# Editing a minibinder against a jacalin-type lectin domain protein

Our target was a jacalin-type lectin domain-containing protein from Asteraceae.

Target sequence: MFNLLLSTTFIFFFENTFRSNMAGNGVQVGPWGGKGGVNPWTFIPSGRICEIRISASGCVDSIRFTYKDSDNVKHHSETYGGDGGSPHTFTFADDENLIGISGTVGVYGGNTVITSLSFLTNKKKYGPYGTTQGTSFSLPVAKGSFGGFSGNYGDYLDSFSVILHPY

Starting minibinder: MSEVEEIYDAGLQSLRKLKESSGLSENFIEIFAAAKVSVFTPDDLTEEEKVEQLSRILAQLLAARERARRSQ

Modelled complex:
Amino acid sequence: MFNLLLSTTFIFFFENTFRSNMAGNGVQVGPWGGKGGVNPWTFIPSGRICEIRISASGCVDSIRFTYKDSDNVKHHSETYGGDGGSPHTFTFADDENLIGISGTVGVYGGNTVITSLSFLTNKKKYGPYGTTQGTSFSLPVAKGSFGGFSGNYGDYLDSFSVILHPY
Amino acid sequence: MSEVEEIYDAGLQSLRKLKESSGLSENFIEIFAAAKVSVFTPDDLTEEEKVEQLSRILAQLLAARERARRSQ
């Protein structure tokens, strides 16, 4: 009886992991944030992230990424989130790598959302963008493991995840 | 010991054994350890939801190892 229940639970989790593995060959850590936001999104760049644009004030309203492909041509992602907040843009140097992410989750505008985000590199910390209020989260990013981001949005950035590649 | 702690301990032990026997990257261990912290930070997750997230992350790590092995 007990062994059968454990086996069924592991089979169920493996099947759910397979069906929900929109992170490609990576590992999704998170999500952080609320369970709202009707627009799921996944960003897996075909190159090196070189710029992040965040619109934020009372919370994180939206985020957009820019990457360089193998021909050194810049590409912008979609903007994930709503139209509010004040824009902030920062760029990574060629030898600058993401080593950590932190933020907060709280209630804003009646919804649980990402209220602040910070990006830590080997050179500096960018942020916090938004308002630091609510429950804190953080994730160290193992060297060379960054693969992408994902989340859900509505009028704000409702949730945020990091996709990591262990190889 | 809670079910979440049992899943974490078993998963970590499995990853350590794989590292010893097959040269698994330390990044596997680091990602799983970091994921435990991120699972325990959200204040609105039930114990069942925490188990589901840790189990998913472990399964994704093991799948990544298998895909890399098959691609060699």

Every structure and every effect on binding here was computed, and none was measured.

## Step 1: Ser38Ala

We began in the binder's second helix, where Ser38 rested against the target's Trp32. With Ser38Ala, predicted affinity fell sharply. The alanine lay against the target's Leu139 instead, the binder shifted, and its Glu49 lost a salt bridge to the target's Lys35. That rearrangement may have mattered more than the missing hydroxyl. The starting design remained the parent, the design on which further edits were made.

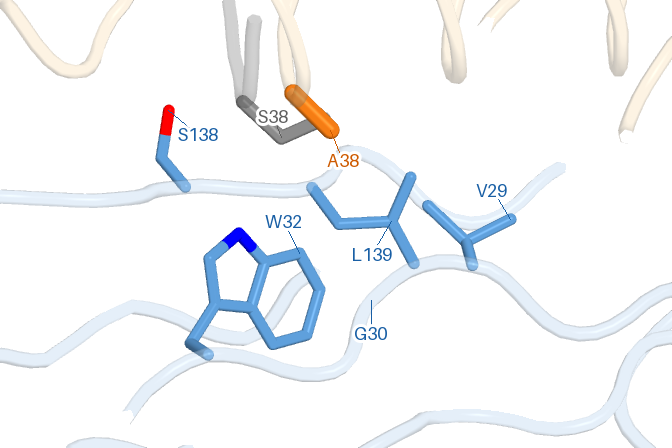
Ser38Ala near the target's Trp32 and Leu139, with the old side chain in gray, the new one in orange and target residues in blue. Here and below, any dashes link polar atoms that lie close in one sampled model; some don't hold up in repeat predictions, and the text doesn't count them.

## Step 2: Asn27Ser/Thr41Glu

Now consider both ends of that helix. Asn27 packed on the target's Ala142 and Pro166 and hydrogen-bonded to the backbone at Lys143 and Pro166, while Thr41 only grazed target residues 135 to 137.

Predicted affinity rose, and this became the parent. In a shifted pose, Ser27 stayed on the target's Pro166 and bonded to the backbone of Tyr167. The longer Glu41 reached the target's Phe137 and hydrogen-bonded to Ser138. Either edit could have supplied the gain.

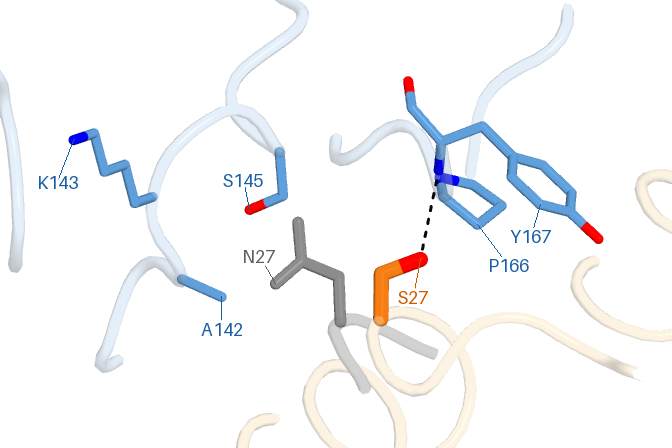
Asn27Ser with the target's Ala142, Lys143, Pro166 and Tyr167.

## Step 3: Glu30Asp

The binder's Glu30 leaned on the target's Ala142. Shortening it left predicted affinity essentially unchanged, and we kept the parent. Asp30 had no lasting contact with the target, so the original one probably contributed little.

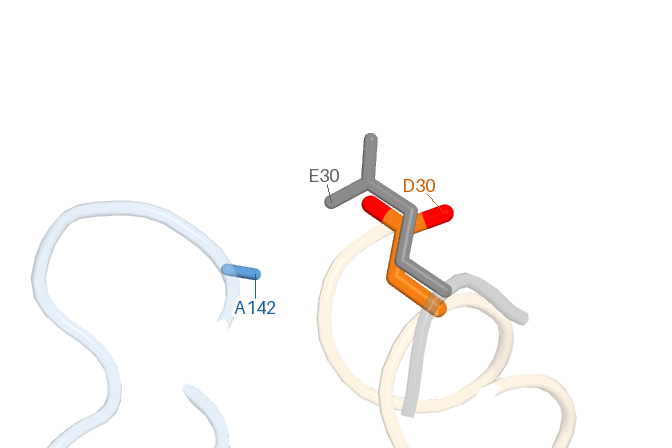
Glu30Asp beside the target's Ala142.

## Step 4: Val37Ser/Arg56Thr/Gln60His

Val37 packed on the target's Pro140. In the third helix, Arg56 hydrogen-bonded to the target's backbone at Gln28 and Gly30, while Gln60 lay on Val27 and bonded to Ser20 and the Gln28 backbone.

This variant was predicted to bind much more weakly and was dropped. Ser37 merely brushed the target, Thr56 fell out of reach, and His60 kept only the packing. Losing the bonds along the target's strand was a plausible cause, though we could not separate the edits.

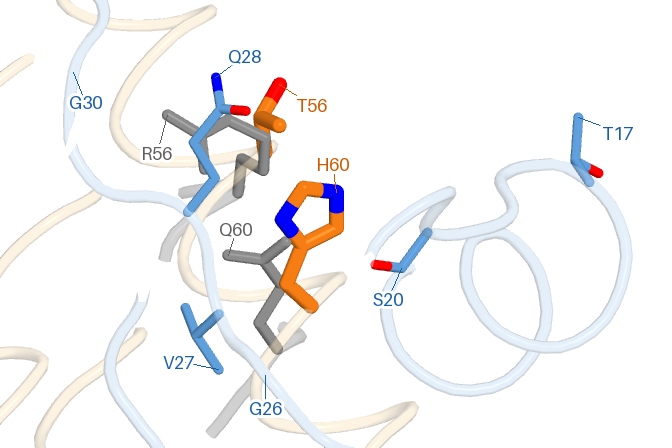
Gln60His and Arg56Thr near the target's Ser20, Val27, Gln28 and Gly30.

## Step 5: Phe28Gln/Gln53Lys

The binder's Phe28 sat on the target's Pro166, and its Gln53 skimmed Gly30 and Pro31. Predicted affinity decreased steeply, so the parent stayed. No reliable pose emerged, leaving no new contacts to inspect. Aromatic rings pack well on proline, which made the loss of Phe28 a suspect, but Lys53 may have contributed.

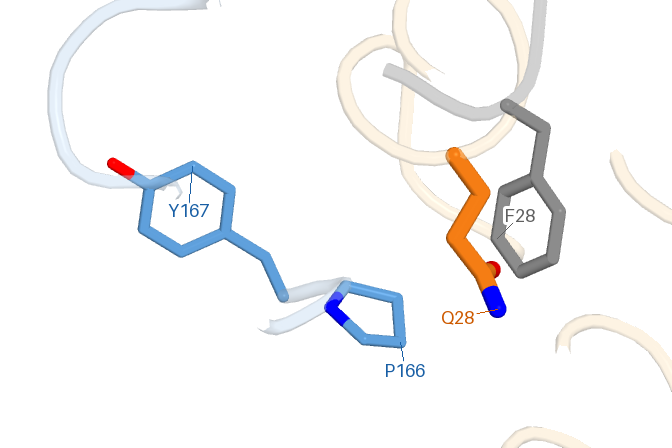
Phe28Gln with the target's Pro166 and Tyr167.

## Step 6: Ile57Lys

Ile57, in the third helix, packed against the target's Val27. Lysine here was predicted to weaken binding greatly and was discarded. The binder could not be placed with confidence, presumably because a charge was costly on this nonpolar patch.

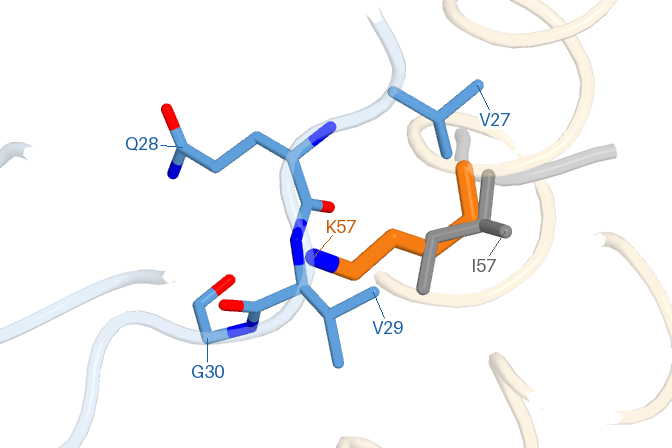
Ile57Lys overlaid on the parent's pose, beside target residues Val27 to Gly30.

## Step 7: Phe28Met/Gln60Lys

We returned to Phe28, on the target's Pro166, and Gln60, which touched the target's Val27 and bonded to Ser20 and Gln28. Predicted affinity fell a long way, and we kept the parent. Again the pose was uncertain. Methionine lacks a flat ring, and lysine cannot accept a hydrogen bond as glutamine can; either might have been responsible.

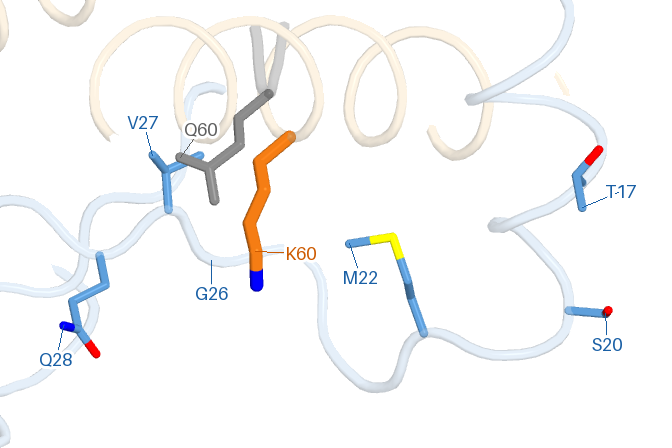
Gln60Lys among the target's Ser20, Val27 and Gln28.

## Step 8: Ile57Arg

What about arginine in place of the isoleucine that covered the target's Val27? The variant was predicted to bind far more weakly and was set aside. As with lysine, there was no trustworthy pose, strengthening the inference that this site disfavored a long, positively charged side chain.

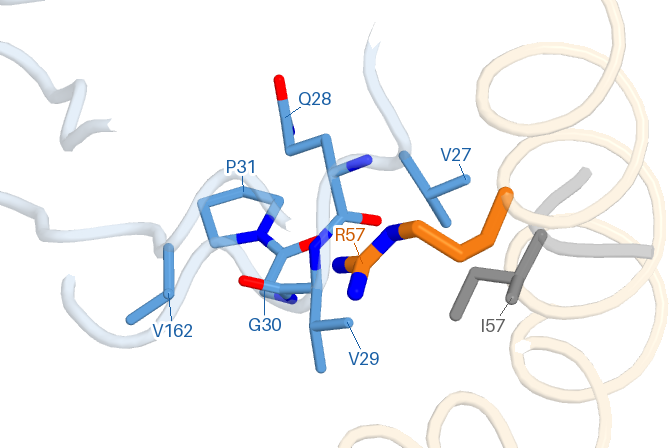
Ile57Arg superimposed on the parent's pose, near the target's Val27, Val29 and Val162.

## Step 9: Gln53Arg

One helical turn away, Gln53 made only glancing contact with the target's Gly30 and Pro31. Arginine was predicted to strengthen binding, giving us a new parent.

Arg53 lay along the target's Pro31 and hydrogen-bonded to its backbone, probably helped by its length and its donor-rich tip. The binder also shifted: its Ser27 and Glu30 met the target's Lys143, while packing on Pro140 and Phe137 was lost.

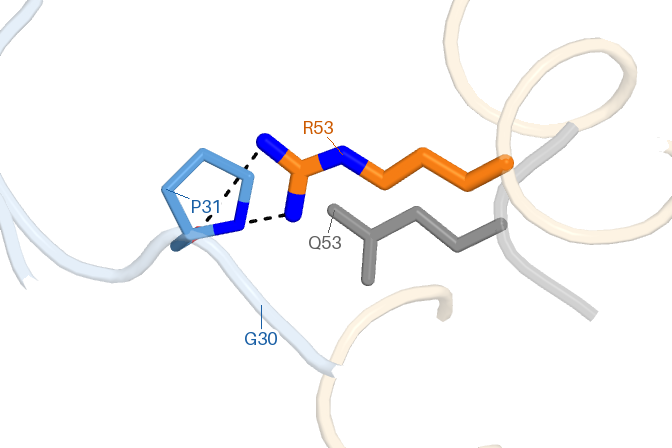
Gln53Arg beside the target's Gly30 and Pro31.

## Step 10: Glu26Asp/Ser38Ala/Lys50Arg

Of these binder residues, only Ser38 consistently touched the target, at Val29 and Trp32. Predicted affinity decreased sharply, and the parent stood. Ala38 kept the same partners, and Asp26 and Arg50 found none. The pose moved, taking the binder's Ser27 and Glu30 off the target's Lys143, but the local contacts did not explain why.

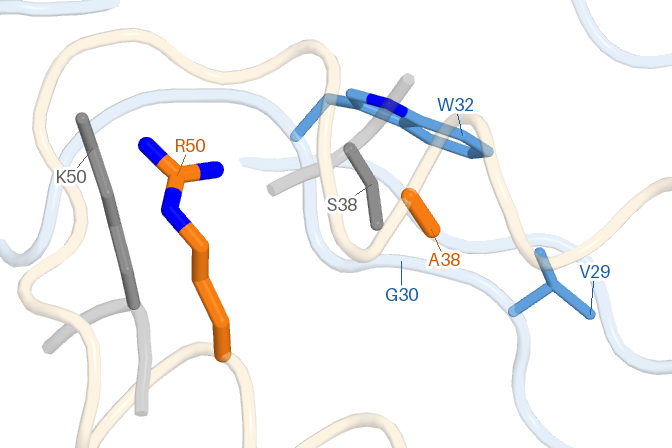
Ser38Ala and Lys50Arg, with the target's Val29, Gly30 and Trp32.

## Step 11: Ser25Leu

Ser25, in the loop before the binder's second helix, had no persistent target contact. With leucine, predicted affinity fell, so the serine stayed. Leu25 found no partner either, while the binder's Ser27 left the target's Lys143 and its Phe28 left Tyr167. Serine often caps the start of a helix, so the effect may have been indirect.

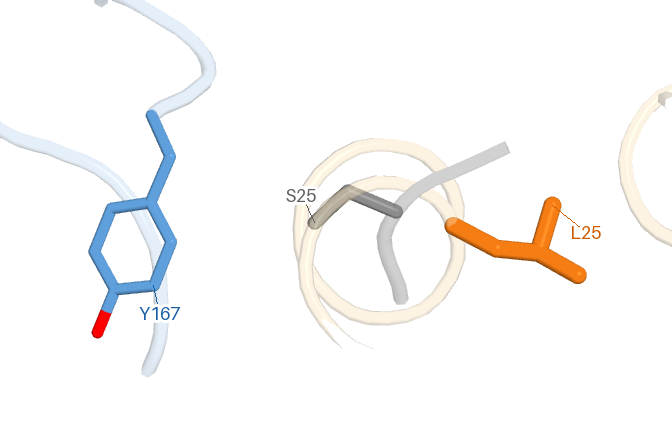
Ser25Leu near the target's Tyr167.

## Step 12: Arg67Lys

Late in the third helix, Arg67 packed against and hydrogen-bonded to the target's Asn25. Predicted affinity held level with lysine, and the edit was not adopted. Lys67 made the same interactions, suggesting that either long donor would serve.

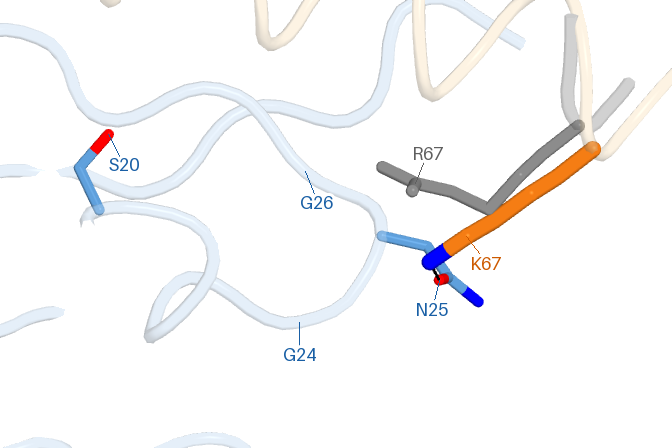
Arg67Lys with the target's Gly24, Asn25 and Gly26.

## Step 13: Glu30Asp/Ala64Val/Ala68Arg

Here the binder's Glu30 touched the target's Lys143, Ala64 touched Pro166, and Ala68 touched Tyr167. The variant was predicted to bind more tightly and became the parent.

Asp30 formed a salt bridge with the target's Lys143. The bulkier Val64 spanned the target's Asn25, Gly26 and Pro166, and Arg68 hydrogen-bonded to the backbone of Pro166 and Tyr167. Recall that Glu30Asp alone had been neutral, though in an earlier pose. The credit therefore belonged to the set.

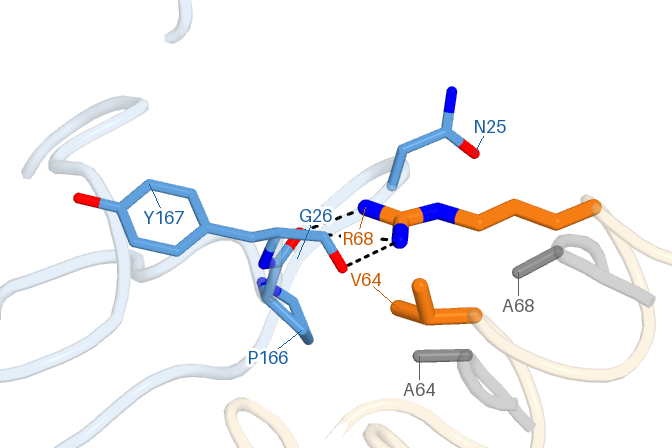
Ala64Val and Ala68Arg with the target's Asn25, Gly26, Pro166 and Tyr167.

## Step 14: Ala34Gly

The binder's Ala34 now only brushed the target's Leu139 and Pro140. Removing its methyl group made no appreciable difference to predicted affinity, and we kept the parent. Glycine brushed the same residues, so the methyl had apparently been doing little.

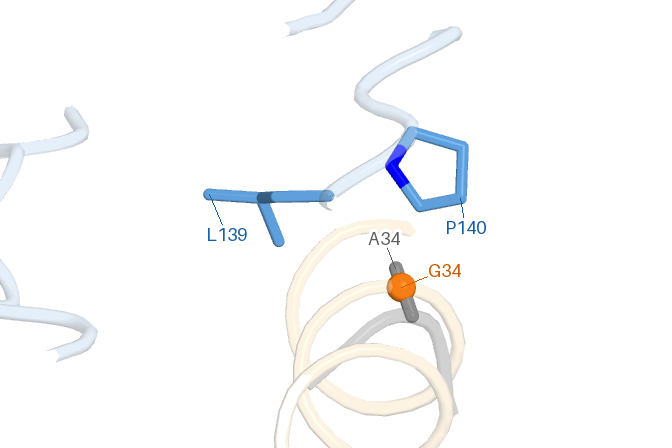
Ala34Gly opposite the target's Leu139 and Pro140.

## Step 15: Ser27His/Ile57Leu/Gln60Tyr

Ser27 nestled among the target's Lys143, Pro166 and Tyr167, with hydrogen bonds to the backbone. Ile57 and Gln60 lay on the target's Val27, with Gln60 also bonding to Gln28.

Together, the edits were predicted to weaken binding severely and were dropped. His27 moved to target residues 140 to 142, Leu57 scarcely reached Val29, and Tyr60 spread across Asn21, Val27, Leu164 and His165. The binder's Phe28 came off the target's Pro166, and the Asp30 salt bridge broke. The new rings may have found contacts only by displacing the binder.

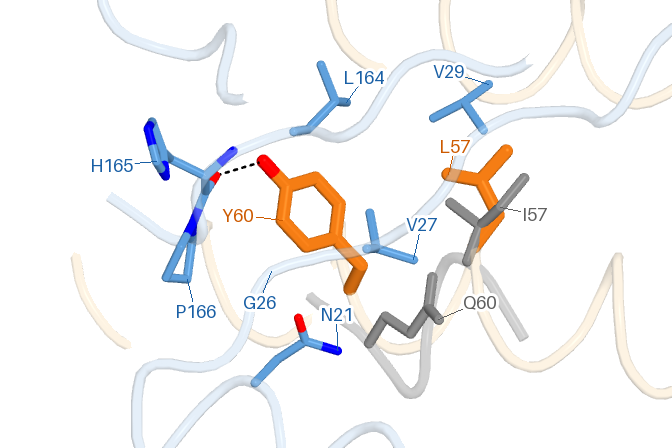
Gln60Tyr and Ile57Leu near the target's Asn21, Val27, Val29, Leu164 and His165.

## Step 16: Ser38Gly/Leu58Phe/Ala59Ser

Ser38 rested on the target's Trp32, while Leu58 and Ala59 packed on the target's helical Phe10 and Phe14. Predicted affinity stayed about the same, as did our parent. In a shifted pose, Gly38 hydrogen-bonded through its backbone to the target's Trp32, Phe58 lost contact, and Ser59 just grazed Asn16. Renewed packing on the target's Pro140 may have offset the losses.

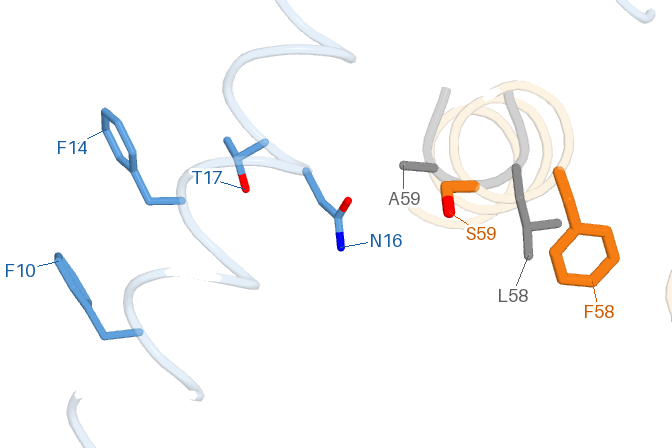
Ala59Ser and Leu58Phe with the target's Phe10, Phe14 and Asn16.

## Step 17: Ile7Lys/Leu58Val

Ile7, in the first helix, had no stable target contact, and Leu58 lay on the target's Phe10. Predicted affinity decreased, and neither edit was kept. Lys7 stayed clear of the target and Val58 still reached Phe10, so these contacts offered no explanation. Farther off, the binder's Ser27 and Asp30 lost packing on the target's Lys143, perhaps through altered packing between the binder's helices.

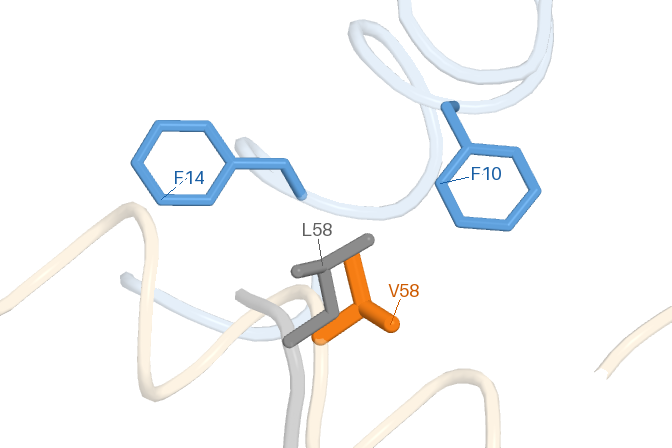
Leu58Val beside the target's Phe10 and Phe14.

## Step 18: Ser38Ala

We revisited the opening edit, with Ser38 still against the target's Trp32. This time predicted affinity was essentially unchanged, and the parent was retained. Ala38 touched both Trp32 and Leu139 of the target. The binder's Glu41 regained the target's Phe137 and Ser138, while its Asp30 lost the salt bridge. The cost of this edit evidently depended on the rest of the design.

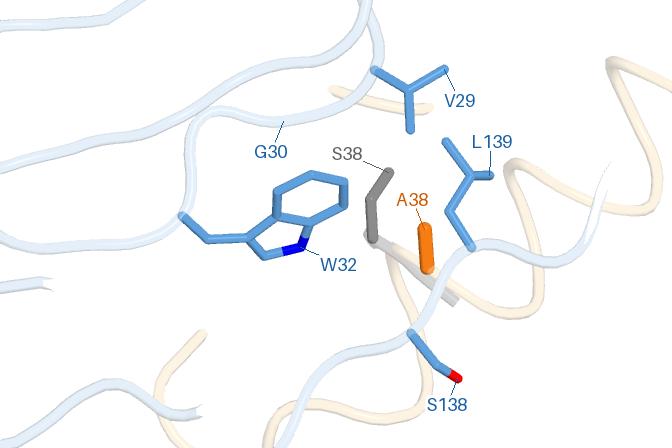
Ser38Ala with the target's Val29, Trp32 and Leu139.

## The best design

The best design came from step 13 and carried Asn27Ser/Glu30Asp/Thr41Glu/Gln53Arg/Ala64Val/Ala68Arg. It was predicted to bind far more tightly than the start, with a confidently modelled interface.

Final sequence: MSEVEEIYDAGLQSLRKLKESSGLSESFIDIFAAAKVSVFEPDDLTEEEKVERLSRILAQLLAVRERRRRSQ

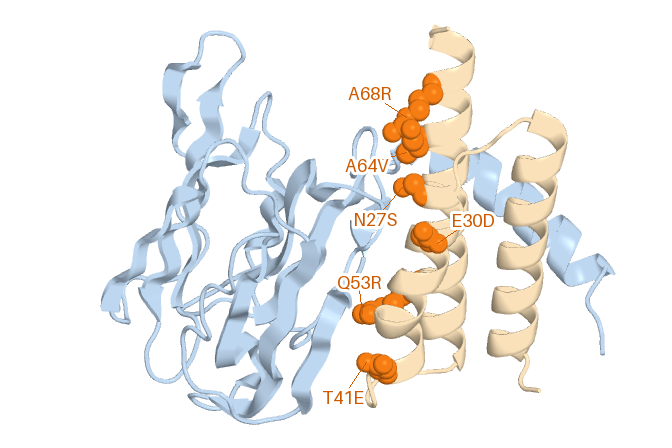
The whole final complex, with the target in pale blue, the binder in pale orange and side chains that differ from the start as orange spheres.

## What this target wants

The predictions favored a nonpolar center: the binder's Ile57 and Leu61 on the target's Val27, Phe28, Ile31 and Val64 around Pro166, and Ala35 on Val29. Of these, only position 57 was edited alone. The binder's Leu58, Ala59, Leu62 and Ala63 also met the target's helical phenylalanines, though changes at 58 and 59 were tolerated in one combination.

Around that center, the predictions favored hydrogen bonds to the target's backbone. The binder's Arg53, Arg56 and Gln60 reached the stretch from Gln28 to Pro31, while a small Ser27 and a long Arg68 held the target's chain end. Acidic binder residues at 30 and 49 faced the target's Lys143 and Lys35, and either arginine or lysine at 67 suited its Asn25.

The predictions argued against a positive charge at binder position 57 and leucine at 25. Every variant replacing Phe28 or Gln60 was also predicted to bind much more weakly, although always alongside other edits. Serine was the dependable choice at 38, where the modelled effect of alanine varied with the parent.